Client: The target is a NUDIX domain-containing protein from Bacillales: MFIVNTEAAIFRDGKYLIIKRGEKEAHAGGELSLVGGKVEIEGDSTDVLENTIIREVKEEVGLSIIGKPRYIQSTNFVTDNGFHVVNVIFLCEEVEGDAYAASADEVNGVYWLTPEEVYMHAKAPDYLKDSVERAEALRTER

The starting antibody Fv is: VH: QITLKESGPTLVKPTQTLTLTCTFSGFSLTTSGLYVSWIRQPPGKALEWLALIWYNDYKANNPSLKSRLTVTKDTSKNQVVLTMTNMDPVDTATYYCARGSYRAPFDYWGQGTLVTVSS VL: DIQMTQSPSSLSTSVGDRVTITCRASQGIENNLAWYQQKPGKAPKLLIYEASTLQSGVASRFSGSGSGTDFTFTISSLQPEDVATYFCQQGLFYPLTFGQGTKLEIK

Structure prediction before any mutation:
């Protein structure tokens, strides 16, 4: 059985939105990440990944996604505690509002970082840097 | 008890490649959020960060030395290895390995090993 | 690269005195600052991380404060064993960088 997770690479004004996960998070506490969360069982529905991103972004950082997210990639990994995860990442370029730590238990910090700042960030995991690199490739491709 | 120890040659000729091994105990570099870093200190001068390798094999190098540095790990042996090419007398320094984490950088250090680069 | 500038470069004072050392980052680093003590011939020892959090096993006379670009390290009452060089270090962006150090001596 796989956990399905989805993340939003939110781009605005030359920068990506990066969050610091809450210290109490079991698998990623204190790490920098994209905004996102686990797909929940909520009955039969469509656009499940997109709806999850819209909900999680609003709940975690208070932003409203108003444009259509664009698929970047999916990855598969196993957490330190043995959970199998499929992670699906979207590029989100059209958002409204000001970002803040709307869910204090889950988000300890909110940062707008340029791609170069992410690549050089000492607390950014390699998969976050890879996600931003791929988001940049999609964004600049046209 | 957490310990780190640097080993390798103490004398290297210019242009040669330096290989240093950090052997540690009391922790595993498979524990999430940990890294091992190499730092050097020329005699009487400031510390200079060289490179690090995280528990998940992510690596970072000081850009001023970029193509000269390679860092690798062997988690089964509790070792991290630094390779530094094209050594020069200005690279004479005490070389340290140190552990760090997301919160606390360089919380445990090895004793250091002096590497002299001379013809 | 983020440059870390310490002040003063050296300091000579008496046992029991309050010691203050400052560290300035060339750009904002939030609370991602650490302070180290280094005695001659020894490796550095971590004293403070996240600007103000005391490392386990470190005496309570040591403290740190500040955020952004300006940071202060304080020894509330200098002891003879505190003779050392003290370094700040930023841990926010690669390359990780250190201050030049402050040599502390007793008069």
């Amino acid at each position: 059985m796989f956990i399905v997770n989805t993340e939003a690479a939110i781009f605005r004004d030359g920068k990506y939105l990066i969050i610091k996960r809450g210290e109490k998070e079991a698998h990623a506490g204190g790490e920098l990440s994209l905004v996102g969360g686990k797909v929940e069982i909520e009955g039969d529905s469509t656009d499940v990944l997109e709806n999850t991103i819209i909900r999680e972004v609003k709940e975690e950082v208070g932003l409203s996604i108003i444009g259509k997210p664009r698929y970047i990639q999916s990855t598969n990994f196993v957490t330190d505690n043995g959970f199998h995860v499929v992670n699906v990442i979207f590029l989100c370029e059209e958002v409204e509002g000001d970002a803040y730590a709307a869910s204090a238990d889950e988000v300890n910090g909110v940062y707008w970082l340029t791609p170069e700042e992410v690549y050089m960030h000492a607390k950014a995991p390699d998969y976050l840097k890879d996600s931003v690199e791929r988001a940049e490739a999609l964004r600049t491709e046209r | 008890q957490i310990t780190l120890k640097e080993s390798g040659p103490t004398l290297v000729k210019p242009t040669q490649t330096l290989t240093l091994t950090c052997t540690f105990s009391g922790f595993s570099l498979t524990t999430s959020g940990l890294y091992v870093s190499w730092i050097r200190q020329p005699p009487g001068k400031a510390l200079e960060w060289l490179a690090l390798i995280w528990y998940n094999d992510y690596k970072a190098n000081n850009p001023s030395l970029k193509s000269r540095l390679t860092v690798t790990k062997d988690t089964s042996k509790n070792q991290v290895v630094l390779t530094m090419t094209n050594m020069d007398p200005v690279d004479t320094a005490t070389y340290y390995c140190a552990r760090g984490s997301y919160r606390a950088p360089f919380d445990y250090w090895g004793q250091g090993t002096l590497v002299t680069v001379s013809s | 690269d983020i440059q870390m500038t310490q002040s003063p470069s050296s300091l000579s004072t008496s046992v029991g005195d309050r010691v203050t050392i400052t560290c300035r980052a060339s750009q904002g680093i939030e609370n991602n600052l650490a302070w180290y003590q280094q005695k001659p011939g020894k490796a550095p020892k971590l004293l403070i991380y996240e600007a103000s959090t005391l490392q386990s096993g470190v005496a309570s006379r040591f403290s740190g404060s500040g955020s952004g670009t300006d940071f202060t390290f304080t020894i509330s009452s200098l002891q003879p064993e505190d003779v050392a060089t003290y370094f700040c270090q930023q841990g926010l962006f690669y390359p990780l960088t250190f201050g030049q150090g402050t040599k502390l001596e007793i008069k």

Consultant: All structures and binding effects discussed here are computed predictions, not measurements.

Client: Numbering each chain sequentially, what consequence does VL G91D have for binding?

Consultant: Predicted binding becomes much stronger. VL Gly91, in CDR-L3, only grazes target Ala122 and Lys123, whereas aspartate forms a salt bridge with that loop lysine. The new charge pair apparently outweighs two losses: a backbone hydrogen bond from VH Tyr102 to target Lys123, and VL Tyr94's packing against target His121. This candidate becomes the parent sequence.

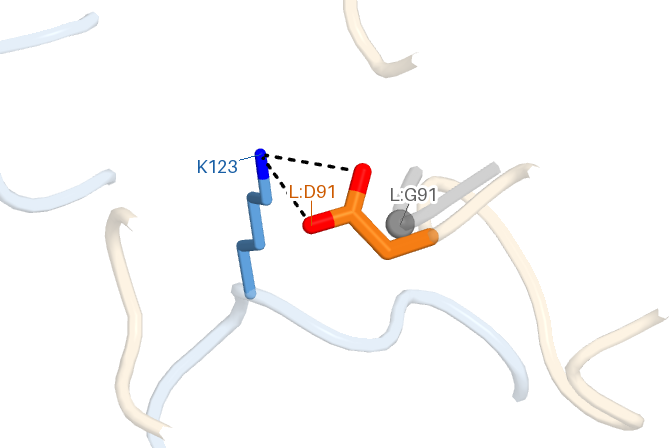
VL G91D beside target Lys123, with the old residue in gray, the new one in orange and the target in blue. These views use one predicted model apiece and draw its polar contacts as dashes; only those that persist from model to model count as bonds in the text.

Client: Is the VH Y58S candidate worth pursuing for binding?

Consultant: Not for binding, which is predicted to stay about the same. In CDR-H2, VH Tyr58 rests against target Asp126 and hydrogen-bonds to target Lys129, both in a helix. Serine gives up the lysine but hydrogen-bonds to the aspartate, while VH Asn56 stops doing so. Gains elsewhere, including a salt bridge from VH Arg103 to target Glu23, may help balance the exchange. The parent keeps tyrosine.

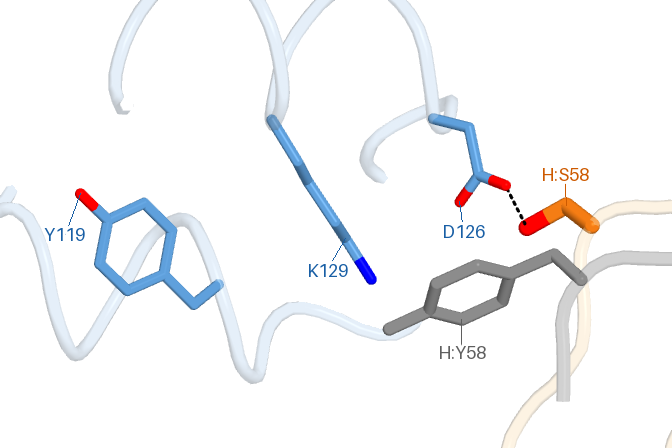
VH Y58S with target Tyr119, Asp126 and Lys129.

Client: Does VL L92Y gain or lose affinity compared with the parent sequence?

Consultant: It gains a great deal of predicted affinity. VL Leu92, in CDR-L3, already lies against target His121 and pairs its backbone with that of target Ala122. Tyrosine keeps both contacts and adds a backbone hydrogen bond to the histidine. VH Arg103 also settles against target Gly29, and VL Asn32 against target Lys123. A flat ring plausibly fits the histidine better than a branched side chain does. The edit is carried forward.

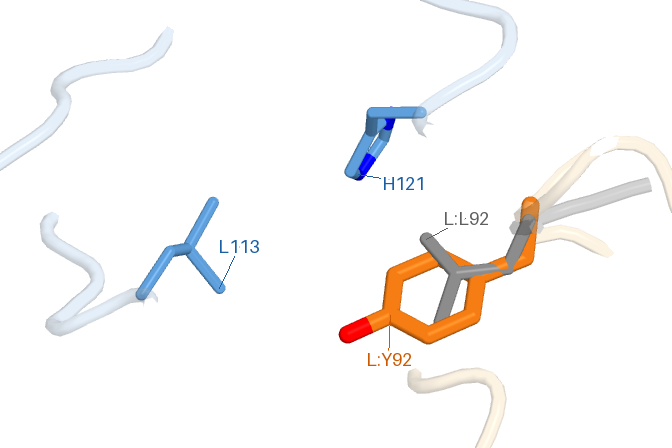
VL L92Y with target Leu113 and His121.

Client: Does VL N32D favour binding or disfavour it?

Consultant: It favours it, according to the prediction. VL Asn32, in CDR-L1, hydrogen-bonds to target Lys123 and packs against it. The similarly sized aspartate keeps the packing and forms salt bridges with both target Lys20 and Lys123. VH Tyr102 regains its backbone hydrogen bond to the latter, though VL Glu50 loses a salt bridge with the former. One carboxylate serving two lysines seems a good trade, and the edit joins the parent sequence.

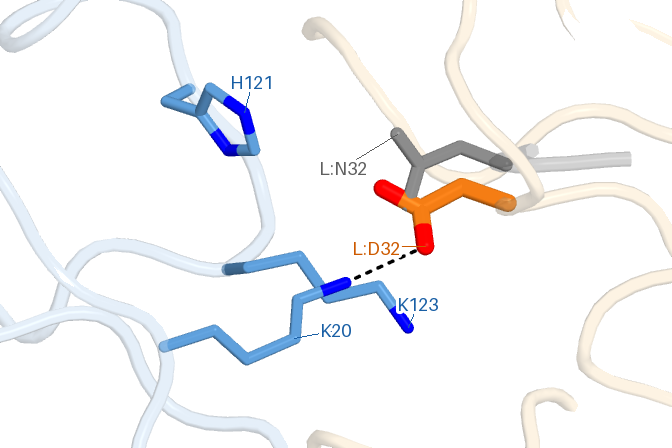
VL N32D with target Lys20, His121 and Lys123.

Client: What does VL Y92G do to binding?

Consultant: Modelled binding becomes far weaker. Glycine preserves the backbone hydrogen bonds to target His121 and Ala122, but has no ring to lay against the histidine. A new hydrogen bond from VL Asn31 to target Lys20 does not compensate. This suggests that the side-chain packing matters, although glycine may also loosen the loop. Tyrosine stays.

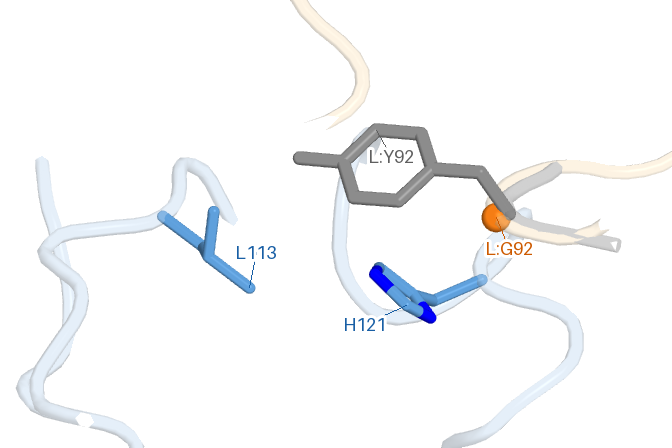
VL Y92G with target Leu113 and His121.

Client: Is VL F93Y worth pursuing?

Consultant: No, it is expected to bind worse. VL Phe93, in CDR-L3, sits against target Glu117, Met120 and His121, where a helix runs into a loop. Tyrosine holds the last two but loses the glutamate, perhaps because its hydroxyl displaces the ring. New contacts elsewhere, including hydrogen bonds from VH Ser32 to target Asp80, do not make up the difference, so the edit is dropped.

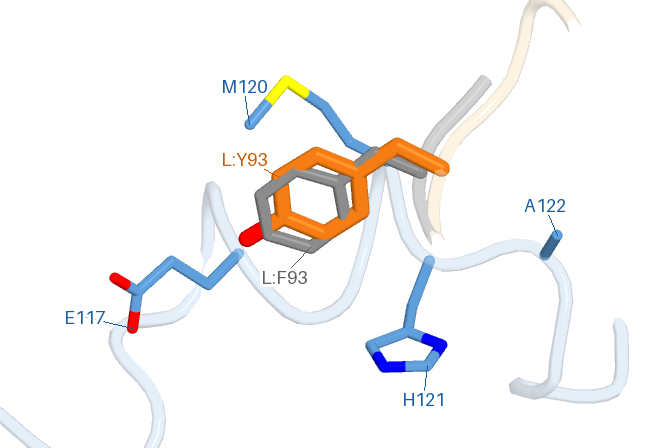
VL F93Y with target Glu117, Met120, His121 and Ala122.

Client: Explain whether VH R103L gains or loses affinity relative to the parent.

Consultant: Neither; computed affinity is roughly conserved. VH Arg103, in CDR-H3, forms a salt bridge with target Glu23 and leans on target Gly29. Leucine loses the bridge, keeps the glycine contact and adds a backbone hydrogen bond to target Lys123, while VL Glu50 pairs with target Lys20 again. The arginine's charge therefore looks replaceable, but the parent stays as it is.

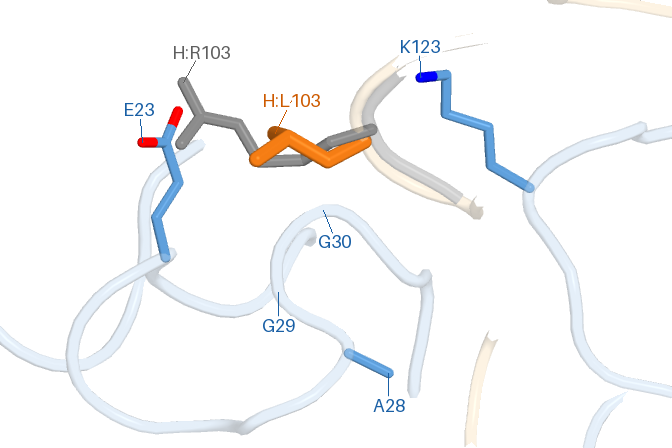
VH R103L with target Glu23, Ala28, Gly29, Gly30 and Lys123.

Client: Is VL N31D favourable or unfavourable for binding?

Consultant: Neither, it seems from the prediction. VL Asn31, in CDR-L1, only brushes target Lys20. Aspartate makes a salt bridge with it, and VL Asp91 gains packing against target Lys123. Since VL Asp32 already pairs with target Lys20, a further acid may have little to add. The edit is not kept.

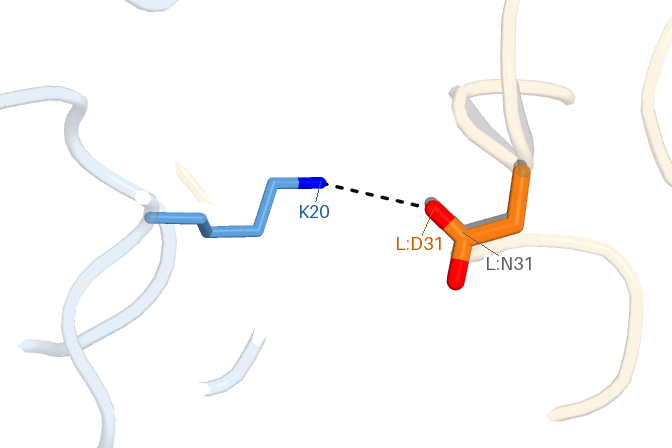
VL N31D with target Lys20.

Client: What consequence does VL Y92H have for binding?

Consultant: Essentially none; predicted binding is about unchanged. Histidine reproduces tyrosine's packing against target His121 and its backbone hydrogen bonds to target His121 and Ala122. With leucine and glycine both far behind, the useful feature appears to be a flat aromatic ring, with no need for the hydroxyl. The parent retains tyrosine.

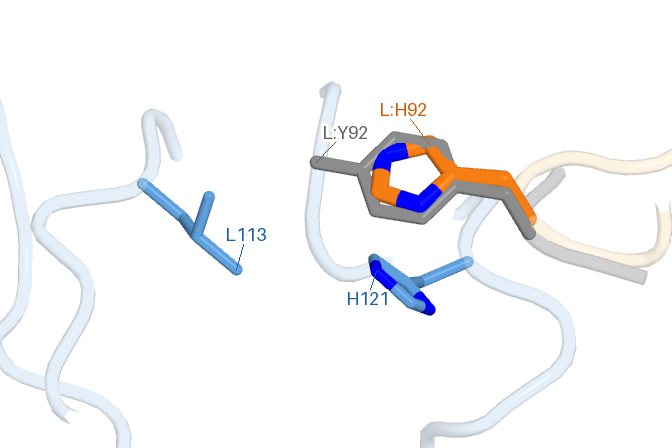
VL Y92H with target Leu113 and His121.

Client: Is the VL Y94P candidate one to pursue?

Consultant: No, it is predicted to bind far worse. VL Tyr94, in CDR-L3, makes a backbone-to-backbone hydrogen bond with target Met120 and rests against target His121 and Ala122. The proline candidate cannot be placed reliably on the target, so its contacts are unknown. Proline lacks an amide hydrogen and constrains the backbone, which could disrupt that pairing, but this is inference from chemistry alone. The edit is set aside.

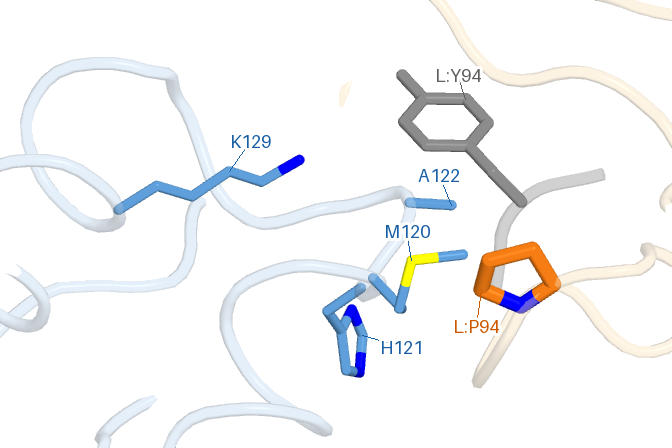
VL Y94P with target Met120, His121, Ala122 and Lys129.

Client: Does VL D91W gain or lose affinity against the parent sequence?

Consultant: It loses a large amount of predicted affinity. Tryptophan lies against target Lys123 but cannot replace the aspartate's salt bridge. VH Tyr102 also loses its backbone hydrogen bond to that lysine, and VH Arg103 comes away from target Gly29. Taken with the glycine result, this points to a need for negative charge that bulk cannot meet. Aspartate remains.

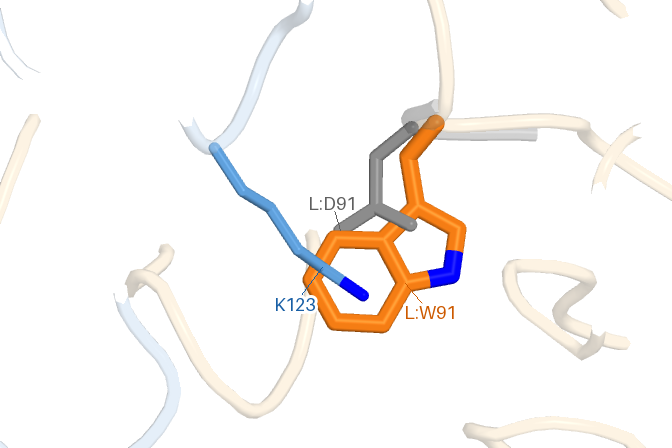
VL D91W with target Lys123.

Client: Does VH Y55S favour or disfavour binding?

Consultant: Apparently neither, as modelled binding is about the same. VH Tyr55, in CDR-H2, makes only glancing contact with target Tyr127, and serine has no consistent partner on the target. The ring probably contributes little there. The parent is unchanged.

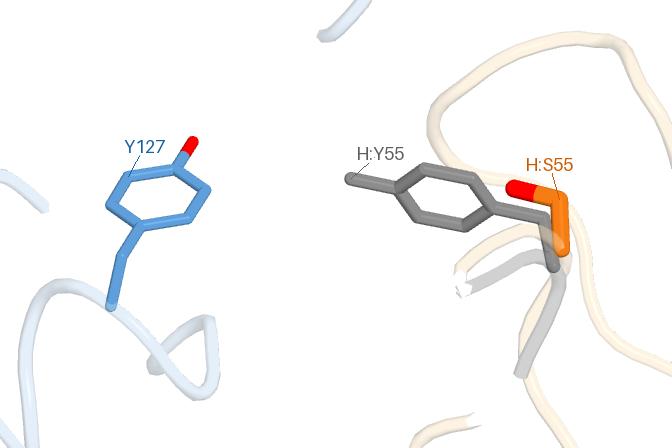
VH Y55S with target Tyr127.

Client: How does VL Y94R affect binding?

Consultant: Binding is predicted to become much weaker. Arginine keeps the backbone bond with target Met120 and the packing against target Ala122, and adds hydrogen bonds to the backbones of target Tyr119 and His121. However, it gives up tyrosine's packing against that histidine and brings a positive charge near target Lys129. VH Asn56 also loses its bond to target Asp126, and VH Arg103 its contact with target Gly29, though VH Leu34 and Ser101 reach target His27. Repulsion and lost contacts probably outweigh the additions, and tyrosine is kept.

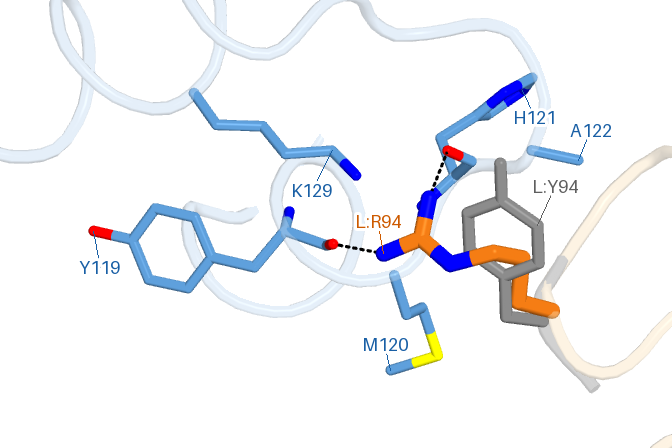
VL Y94R with target Tyr119, Met120, His121, Ala122 and Lys129.

Client: Is VL F93L worth pursuing for binding?

Consultant: No, its computed binding is worse. Leucine still meets target Met120 and His121 but loses target Glu117, just as tyrosine does. VH Arg103 gains a backbone hydrogen bond to target Lys123 without rescuing the candidate. Phenylalanine seems to have the size and shape to span all three target residues, and it stays.

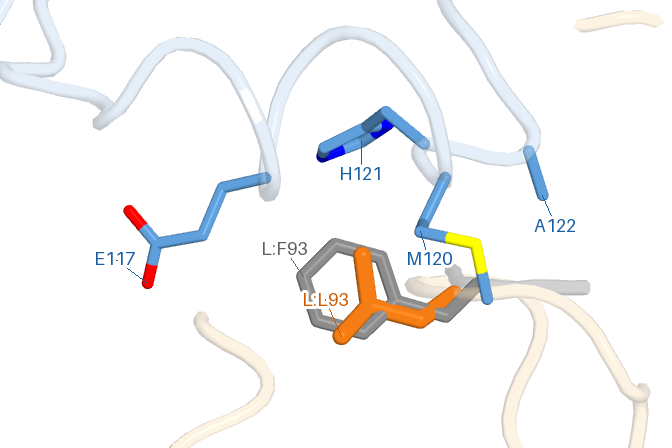
VL F93L with target Glu117, Met120, His121 and Ala122.

Client: Explain whether VL D32W gains or loses affinity compared with the parent.

Consultant: It loses affinity heavily in the prediction. Tryptophan touches target Lys20 and Lys123, but both salt bridges disappear. In CDR-H3, VH Tyr102 loses its packing against target Lys123, as does VH Arg103 against target Gly29. The lysines appear to prefer a compact acid, and the large ring may also disturb neighbouring contacts. The parent keeps aspartate.

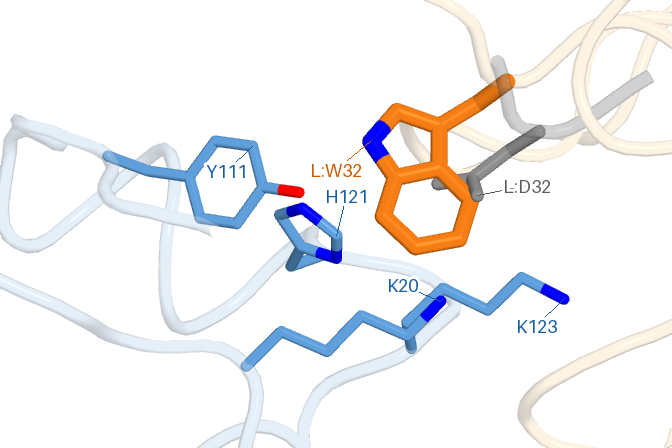
VL D32W with target Lys20, Tyr111, His121 and Lys123.

Client: Which candidate ranks highest overall?

Consultant: The one combining VL G91D, L92Y and N32D, which has a confidently modelled interface and is predicted to bind far better than the start. Its sequence is: VH: QITLKESGPTLVKPTQTLTLTCTFSGFSLTTSGLYVSWIRQPPGKALEWLALIWYNDYKANNPSLKSRLTVTKDTSKNQVVLTMTNMDPVDTATYYCARGSYRAPFDYWGQGTLVTVSS VL: DIQMTQSPSSLSTSVGDRVTITCRASQGIENDLAWYQQKPGKAPKLLIYEASTLQSGVASRFSGSGSGTDFTFTISSLQPEDVATYFCQQDYFYPLTFGQGTKLEIK

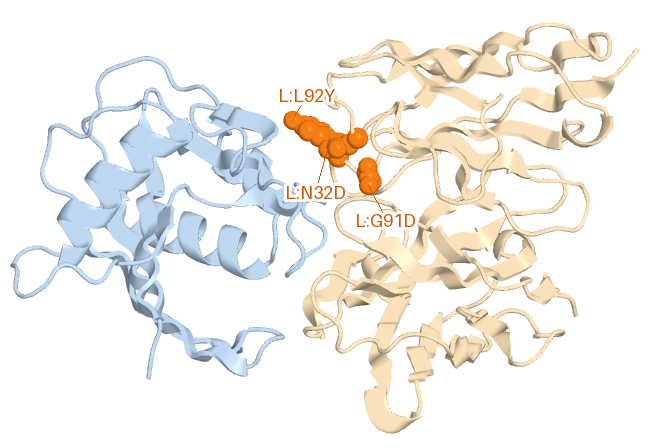
The whole final complex, with the target in pale blue, the binder in pale orange and the side chains from VL N32D, G91D and L92Y as orange spheres.

Client: What does this target want from a binder?

Consultant: The predictions favour small acidic side chains at VL 32 and VL 91, both pairing with target Lys123 and the first also with target Lys20. They also favour an aromatic stretch of CDR-L3 against target Glu117 and Met120 to Ala122, held by backbone hydrogen bonds. That means tyrosine or histidine at VL 92, phenylalanine at VL 93 and tyrosine at VL 94.

The VH positions tried look more tolerant: serine at 55 or 58 and leucine at 103 each leave predicted binding about the same. So does an extra acid at VL 31, despite its new salt bridge.

The predictions argue against glycine or tryptophan at VL 91 and asparagine or tryptophan at VL 32, all of which forfeit charge pairs. They likewise disfavour leucine or glycine at VL 92, and tyrosine or leucine at VL 93. At VL 94, they advise avoiding proline, which may break the backbone pairing, and arginine, which puts a positive charge beside target Lys129.